Reshaping a nanobody against a sigma-70 region 4 protein

We begin with a nanobody of 119 residues, modelled with its CDR2 loop lying against a largely helical surface of its target, an RNA polymerase sigma-70 region 4 domain-containing protein from Clostridium beijerinckii. Every structure and every effect on binding here is computed, not measured.

The target sequence: MDYKDIFEQTKKDLKEFKTIIARLKTSKLTLEKDIFLSDEERNLLERKIKSDEIKLEKIKAALEFLDDTNLKIITSIFFERVTNKDMAAQLNVSKEFINRHKRESTERIADIMYGHLVGSNLNSSYLQD

The starting nanobody: EVQLVESGGGLVQPGGSLRLSCAASGFTFSDLYMSWVRQAPGKGLEWIGRISEFDIIKYNPSLQSLVTISRDNSKNTLYLQMNSLRAEDTATYYCAREGSSGKKFKEYWGQGTTVTVSS

Predicted structure:
Amino acid sequence: MDYKDIFEQTKKDLKEFKTIIARLKTSKLTLEKDIFLSDEERNLLERKIKSDEIKLEKIKAALEFLDDTNLKIITSIFFERVTNKDMAAQLNVSKEFINRHKRESTERIADIMYGHLVGSNLNSSYLQD
Amino acid sequence: EVQLVESGGGLVQPGGSLRLSCAASGFTFSDLYMSWVRQAPGKGLEWIGRISEFDIIKYNPSLQSLVTISRDNSKNTLYLQMNSLRAEDTATYYCAREGSSGKKFKEYWGQGTTVTVSS
């Protein structure tokens, strides 16, 4: 596993942040309300809920190390799908400023979340679960 | 009208704990960064930390081991949990809302709640 692998995984995780929140809400509702779940289906759903909760906690923990400007750039672009152009206009900075700060912040988040995997024999498919 | 009302202050012994609350009204609480700041008697303002609209928290590094910021959007309430309090933590504690532009200036402040740490 190399830095390119963890960088791409980190972008994927950030883009999925709000989707994971929505999936947790629906999964918990199913667990509470669906009287037809088998014990096996219930156990699988509970494991998926736990996995999603852990992923969200890891993302939030990594984002705590960003200053306010970089946090706003990351959450606006990845969570709210704001374009680089609109983000630059909102902060009254160049698009190059936004691109550099987004890249450097994503690299820092990747290092915090997955840096321990760099140089391992694991491939990027390990991160999919 | 935008209002921020802090509560939960009082007299506490050294080593004790307090949870402060900030009730917010007049704006969409869940959409904004919220901050805690404090001011010891005769001192300047000291930033404690802030929480983003996605519950991403940044702390003043010198206070990080002593405090926890959280919020409950269903109650429009911001919290500051303080532990292992010392005499130097005696201060008036304020919550603040960032401006809608995301700029560095804070737009609205509460009246504050006073914490006194004394034996």

Numbering runs sequentially along each chain and follows no antibody scheme. The binder's Phe54 and Ile56 each rest on a cluster of target side chains, while its Arg50 and Glu53 form salt bridges with the target's Asp68 and Lys72, respectively. Each trial edits the best binder so far, which we call the parent.

Trial 1 changes Phe54 to Asp. The original ring lies against the target's Phe17, Thr75, Phe79 and Glu80. With this edit in place, the binder is predicted to hold the target more loosely. The variant has no reliable placement, probably because a small, charged side chain cannot cover an aromatic patch and may be repelled by target Glu80. We keep the parent.

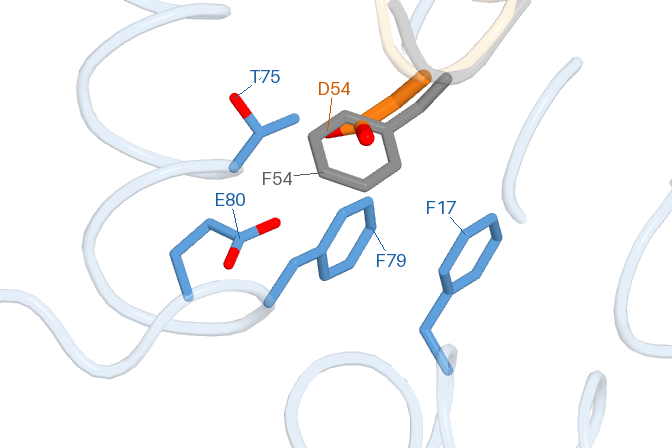
Phe54 to Asp, laid onto the parent's pose, with the old side chain in gray, the new one in orange, and target Phe17, Thr75, Phe79 and Glu80 in blue. Dashes in these pictures mark polar contacts in a single prediction; the text follows the consensus of the predictions, so the two can differ.

Trial 2 combines Phe54 to Met, Ile56 to Leu, Ile57 to Val and Ser101 to Asp. Phe54 covers the aromatic patch, and Ile56 nestles among target Lys60, Leu63, Glu64 and Leu71. Ile57 grazes target Glu64, while Ser101 has no regular partner. The predicted change in binding is a decrease, and the pose becomes uncertain. All three CDR2 replacements are hydrophobic, so shape may matter as well as greasiness, though the added charge could also contribute.

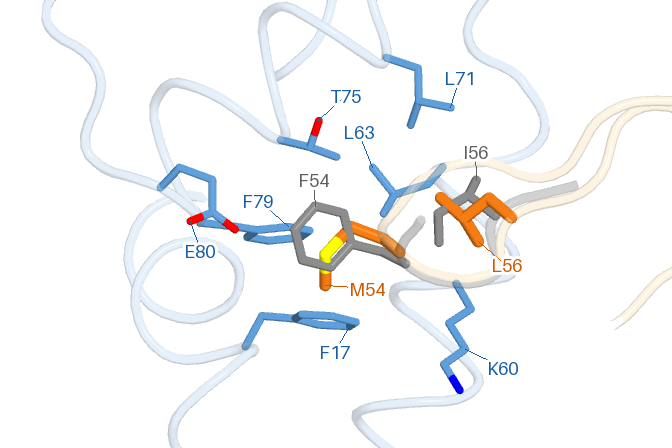
Phe54 to Met and Ile56 to Leu, with target Phe17, Leu63, Leu71 and Phe79.

Trial 3 changes Tyr33 to Trp in CDR1, where the tyrosine only brushes the target's Asp68, Leu71 and Lys72. Through this edit, the predicted affinity rises. Trp33 presses against all three residues, so its larger ring probably fills space that tyrosine leaves open. The binder's Glu53 loses its salt bridge in this model, yet the variant becomes the parent.

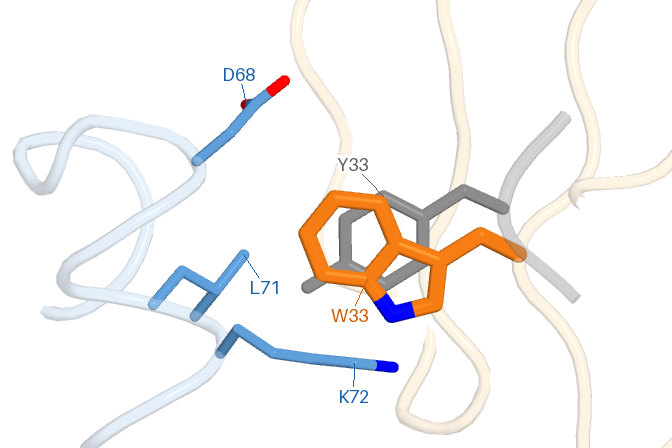
Tyr33 to Trp, with target Asp68, Leu71 and Lys72.

Trial 4 changes Ser101 to Arg, at a CDR3 position with no lasting contact. Set against the parent, its predicted affinity comes out about even. Arg101 hydrogen-bonds to the backbone of target Ala89 and leans on target Gln90, and the binder's Glu53 regains its bridge. Perhaps the cost of ordering a long, flexible side chain offsets these gains. The edit is not kept.

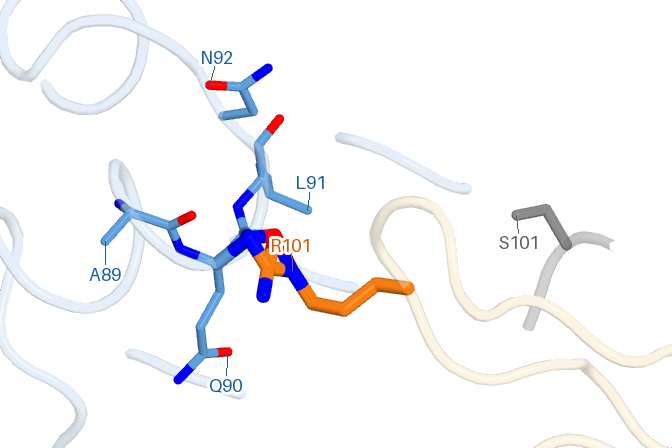
Ser101 to Arg, with the parent laid onto the new pose beside target Ala89, Gln90, Leu91 and Asn92.

Trial 5 makes four CDR2 edits: Arg50 to Lys, Phe54 to Met, Ile56 to Arg and Ile57 to Thr. The old residues supply the bridge to target Asp68, both packing clusters and a light touch on target Glu64, with Phe54 now also reaching target Lys18. The edits yield a far looser binder in the prediction, with no dependable pose. Putting a charge beside target Leu63 and Leu71 is one plausible cause among several.

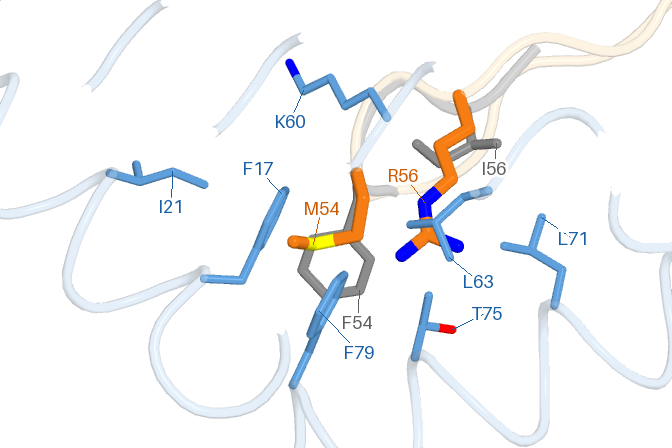
Phe54 to Met and Ile56 to Arg on the parent's pose, with target Phe17, Leu63, Leu71 and Phe79.

Trial 6 changes Ser100 to Gln, at another CDR3 position without a steady partner. Once edited, the binder is expected to bind much as before. Gln100 finds no partner either, and the Glu53 bridge reappears without evident benefit, suggesting that it counts for little. The parent stays.

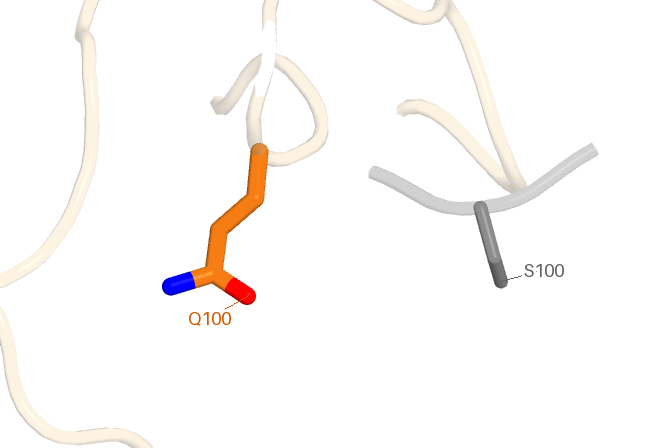
Ser100 to Gln, with the parent laid onto the new pose and no target residue near enough to draw.

Trial 7 changes Phe54 to Leu, Asp55 to Gly and Ile56 to Asp. Between the two packing residues, Asp55 just reaches target Lys60. The computed change in binding is a large decrease, and no trustworthy pose emerges. Losing the ring while placing a carboxylate against the target's leucines probably weakens both hydrophobic contacts.

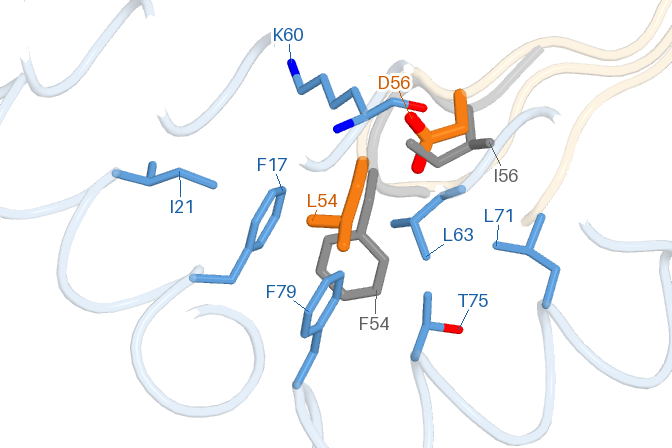
Phe54 to Leu and Ile56 to Asp on the parent's pose, with target Phe17, Lys60, Leu63, Leu71 and Phe79.

Trial 8 changes Trp33 to Met, Phe54 to Leu and Ile56 to Thr. Trp33 and Ile56 both rest on target Leu71, and Phe54 on the aromatic patch. With these edits, predicted affinity falls sharply, and the binder cannot be placed with confidence. Each replacement is smaller, so lost packing is a likely explanation even without a new charge.

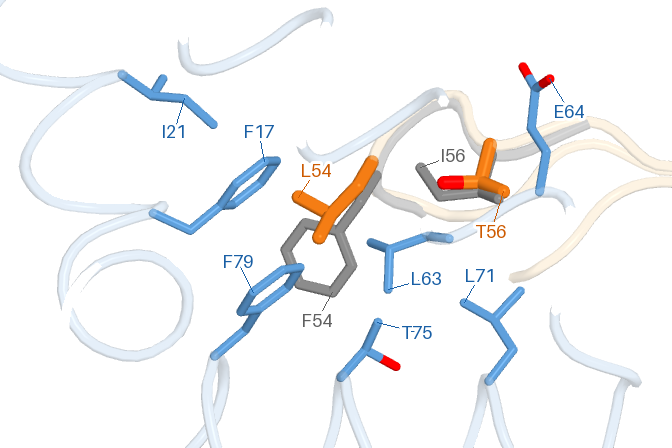
Phe54 to Leu and Ile56 to Thr on the parent's pose, with target Phe17, Leu63, Glu64, Leu71 and Phe79.

Trial 9 changes Asp55 to Glu, Ile57 to Leu and Lys103 to Pro. The first two skim target Lys60 and Glu64, respectively, while Lys103 in CDR3 makes no consistent contact. The variant's predicted affinity comes out ahead of the parent's. Glu55 forms a salt bridge with target Lys60, presumably thanks to its extra methylene. Leu57 still only skims the target, and Pro103 has no stable contact, though it may stiffen its loop. We cannot divide the credit, and all three edits go into the new parent.

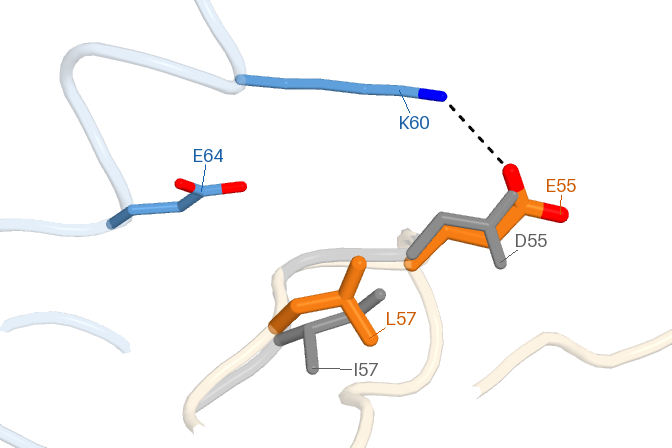
Asp55 to Glu and Ile57 to Leu, with target Lys60 and Glu64.

Trial 10 changes Arg50 to Gly, Phe54 to Gly, Leu57 to Thr and Glu98 to Asp. The first two hold target Asp68 and the aromatic patch, while Leu57 and CDR3's Glu98 lightly touch target Glu64 and Lys72. Together the edits yield a much weaker predicted binder with no settled pose. The glycines remove a bridging charge and a ring, and may also make CDR2 floppier.

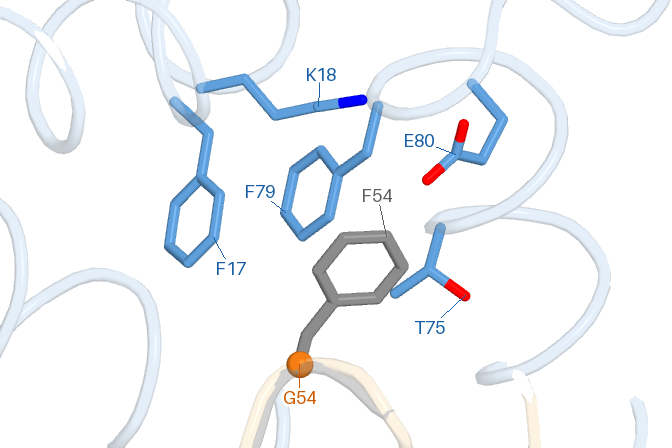
Phe54 to Gly on the parent's pose, with target Phe17, Lys18, Thr75, Phe79 and Glu80.

Trial 11 changes Phe54 to Tyr, Glu98 to Gln, Gly99 to Ser and Ser101 to Arg. Of the old residues, only Phe54 is firmly engaged, with Glu98 grazing target Lys72. So modified, the binder is predicted to bind about as before. Tyr54 keeps a ring on target Phe17, Thr75 and Phe79 and hydrogen-bonds to target Glu80, while the CDR3 replacements make glancing contacts at most. The patch seems to accept either ring. We keep the parent.

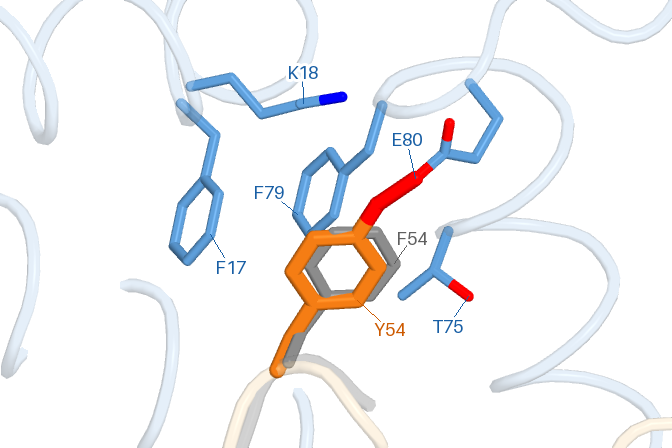
Phe54 to Tyr, with target Phe17, Lys18, Thr75, Phe79 and Glu80.

Trial 12 changes Ser52 to Thr, Glu53 to Asn, Phe54 to Tyr and Glu98 to His. In this parent, Ser52 brushes target Leu71, Phe54 covers its patch, and Glu53 bridges to target Lys72, which Glu98 grazes. The predicted change in binding is essentially none. Tyr54 again hydrogen-bonds to target Glu80 and Pro103 settles on target Asp68, while Asn53 gives up the bridge and His98 makes no steady contact. Gains and losses may cancel, or may all be small. Nothing is carried forward.

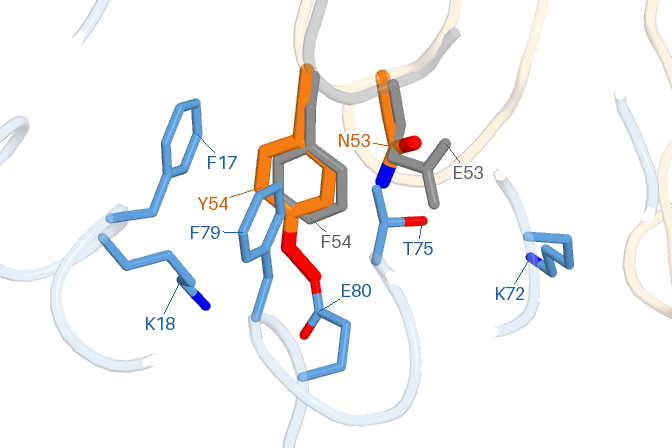
Phe54 to Tyr and Glu53 to Asn, with target Phe17, Lys72, Phe79 and Glu80.

Trial 13 changes Trp33 to Ser, Phe54 to Leu, Ile56 to Ser and Lys58 to Arg. The first three are the main packing residues, and Lys58 sits at the fringe of target Asp67 and Asp68. Through these edits, computed affinity drops steeply, leaving the pose unresolved. Two small, polar serines and a leucine probably cannot replace so much nonpolar surface.

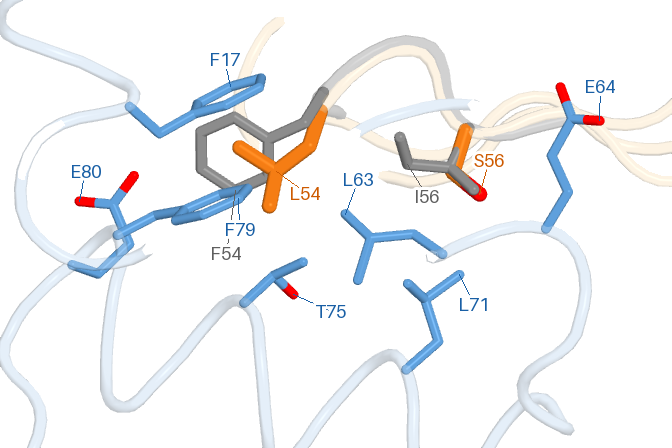
Phe54 to Leu and Ile56 to Ser on the parent's pose, with target Phe17, Leu63, Leu71 and Phe79.

Trial 14 changes Arg50 to Tyr, Ser52 to Thr, Phe54 to Leu and Pro103 to Gln. Arg50 pairs with target Asp68 and Phe54 covers the aromatic patch, while the others touch little or nothing. Predicted affinity comes out far behind the parent's, without a credible pose. Since Thr52 appears in trial 12 without net harm, suspicion falls more on losing the bridge, the ring or the proline.

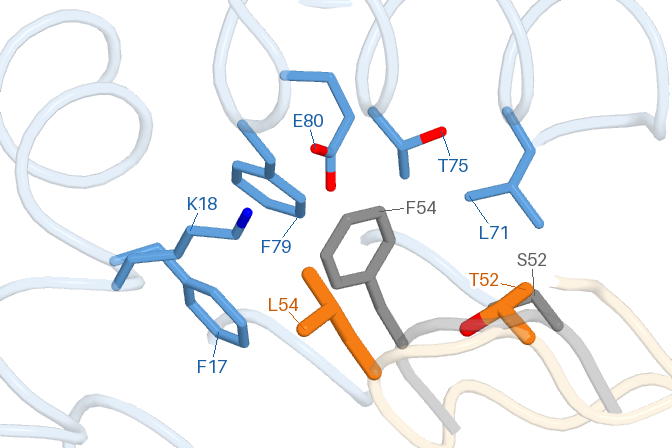
Phe54 to Leu and Ser52 to Thr, with target Phe17, Leu71, Thr75 and Phe79.

Trial 15 changes Arg50 to Glu, Leu57 to Glu, Glu98 to Asp and Pro103 to Met. Among these, only Arg50 has a firm contact, its bridge to target Asp68. The set yields a binder predicted to be far looser, and its placement is unclear. All three main packing residues remain, so charge is a reasonable suspect: the new glutamates would face the target's acidic Asp68 and Glu64.

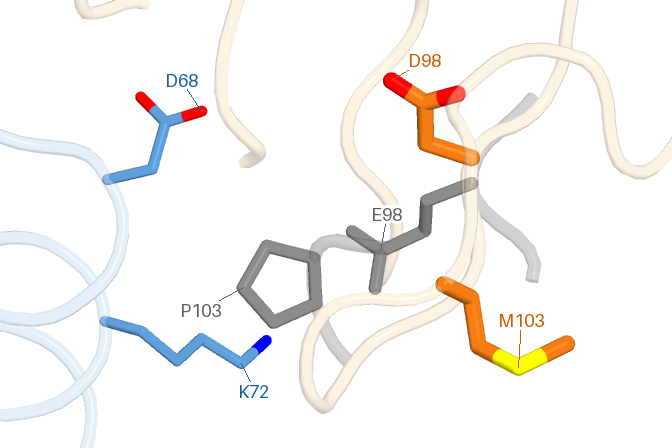
Pro103 to Met and Glu98 to Asp on the parent's pose, with target Asp68 and Lys72.

Trial 16 changes Ser52 to Val, Ile56 to Ala, Leu57 to Arg and Glu98 to Gln. Ile56 sits against target Leu63 and Leu71, while the others make marginal contacts. With these in place, the binder is expected to bind much more weakly, and no convincing pose is found. Trp33, Arg50 and Phe54 are intact, which points toward the shortened side chain at position 56, although the trial does not isolate it.

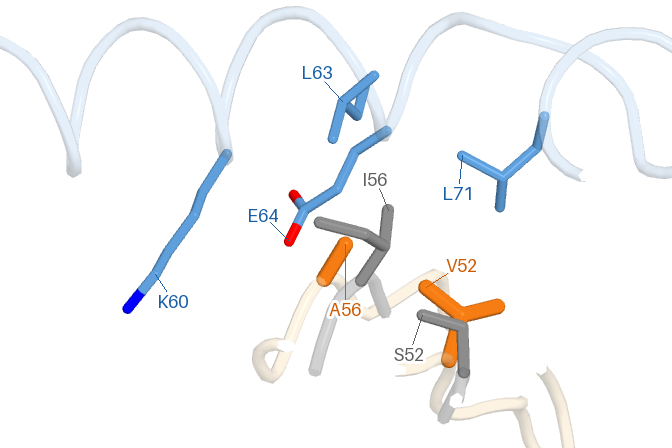
Ile56 to Ala and Ser52 to Val, with target Lys60, Leu63, Glu64 and Leu71.

Trial 17, still working from the trial 9 design, changes Asp31 to Ser, Glu53 to Asn, Phe54 to Tyr and Gly99 to Ser. Glu53 bridges to target Lys72 and Phe54 covers its patch, while CDR1's Asp31 and CDR3's Gly99 lack regular partners. The calculation shows no real change in binding. Asn53 and Tyr54 both hydrogen-bond to target Glu80, perhaps balancing the lost bridge and the approach of the binder's Glu98 to the like charge of target Asp68. The parent stays.

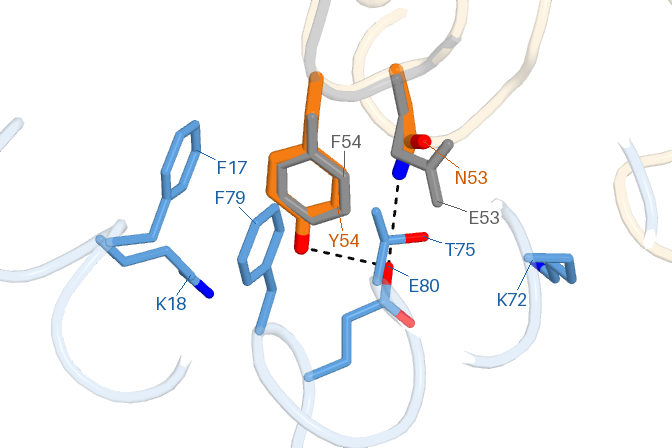
Phe54 to Tyr and Glu53 to Asn, with target Lys18, Lys72, Thr75, Phe79 and Glu80.

Trial 18 changes Leu32 to Tyr in CDR1, Glu53 to Asn in CDR2, and Gly102 to Gln and Lys104 to Ser in CDR3. Only Glu53 has a steady partner, target Lys72. Through these edits, predicted affinity rises, and all four are kept. Ser104 hydrogen-bonds to target Asp68, Pro103 rests on the same residue, and the backbone of Ser100 hydrogen-bonds to target Gln90. Asn53 merely brushes target Glu80, and Tyr32 and Gln102 make no lasting contact. A better seated CDR3 is the likely reason, despite bringing the binder's Glu98 near target Asp68, but no single edit can claim the gain.

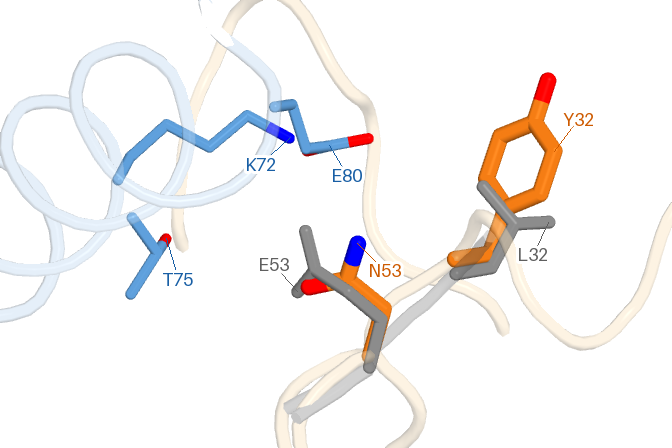
Glu53 to Asn and Leu32 to Tyr, with target Lys72, Thr75 and Glu80.

The trial 18 design is the best overall, combining its own edits with those of trials 3 and 9. It is predicted to bind far better than the starting nanobody, though confidence in its modelled interface is only moderate.

Its sequence: EVQLVESGGGLVQPGGSLRLSCAASGFTFSDYWMSWVRQAPGKGLEWIGRISNFEILKYNPSLQSLVTISRDNSKNTLYLQMNSLRAEDTATYYCAREGSSQPSFKEYWGQGTTVTVSS

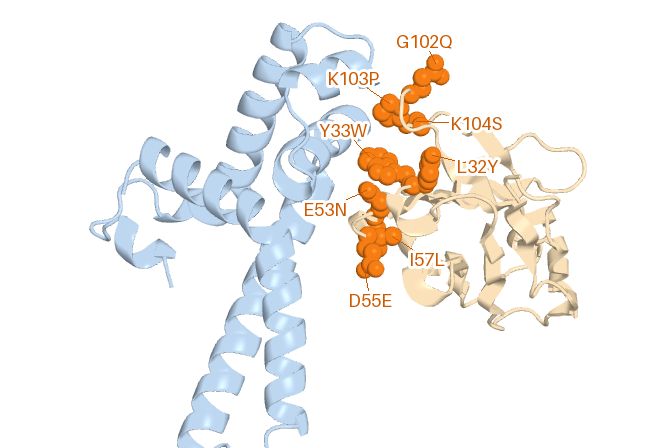
The whole final complex, with the target in pale blue, the binder in pale orange and the side chains that differ from the start as orange spheres.

So what does this target want from a binder? The predictions favor three well-fitted hydrophobic side chains: tryptophan at 33 against target Asp68, Leu71 and Lys72, phenylalanine or tyrosine at 54 against target Thr75 and Phe79, and isoleucine at 56 against target Leu63 and Leu71. Around them, they favor arginine at 50 for target Asp68, and a CDR3 that meets the same residue through proline at 103 and a small hydrogen-bonding serine at 104. Single edits establish the predicted importance of positions 33 and 54, while the rest is inferred from combinations. Glutamate at 55 may help, though its bridge is not among the final design's main contacts, and the bridge from position 53 appears dispensable.

The predictions give little reward for simply lengthening the binder's side chains at 100 or 101. They argue against losing the ring at 54, shrinking or charging the hydrophobic anchors, and giving up the arginine that faces the target's Asp68.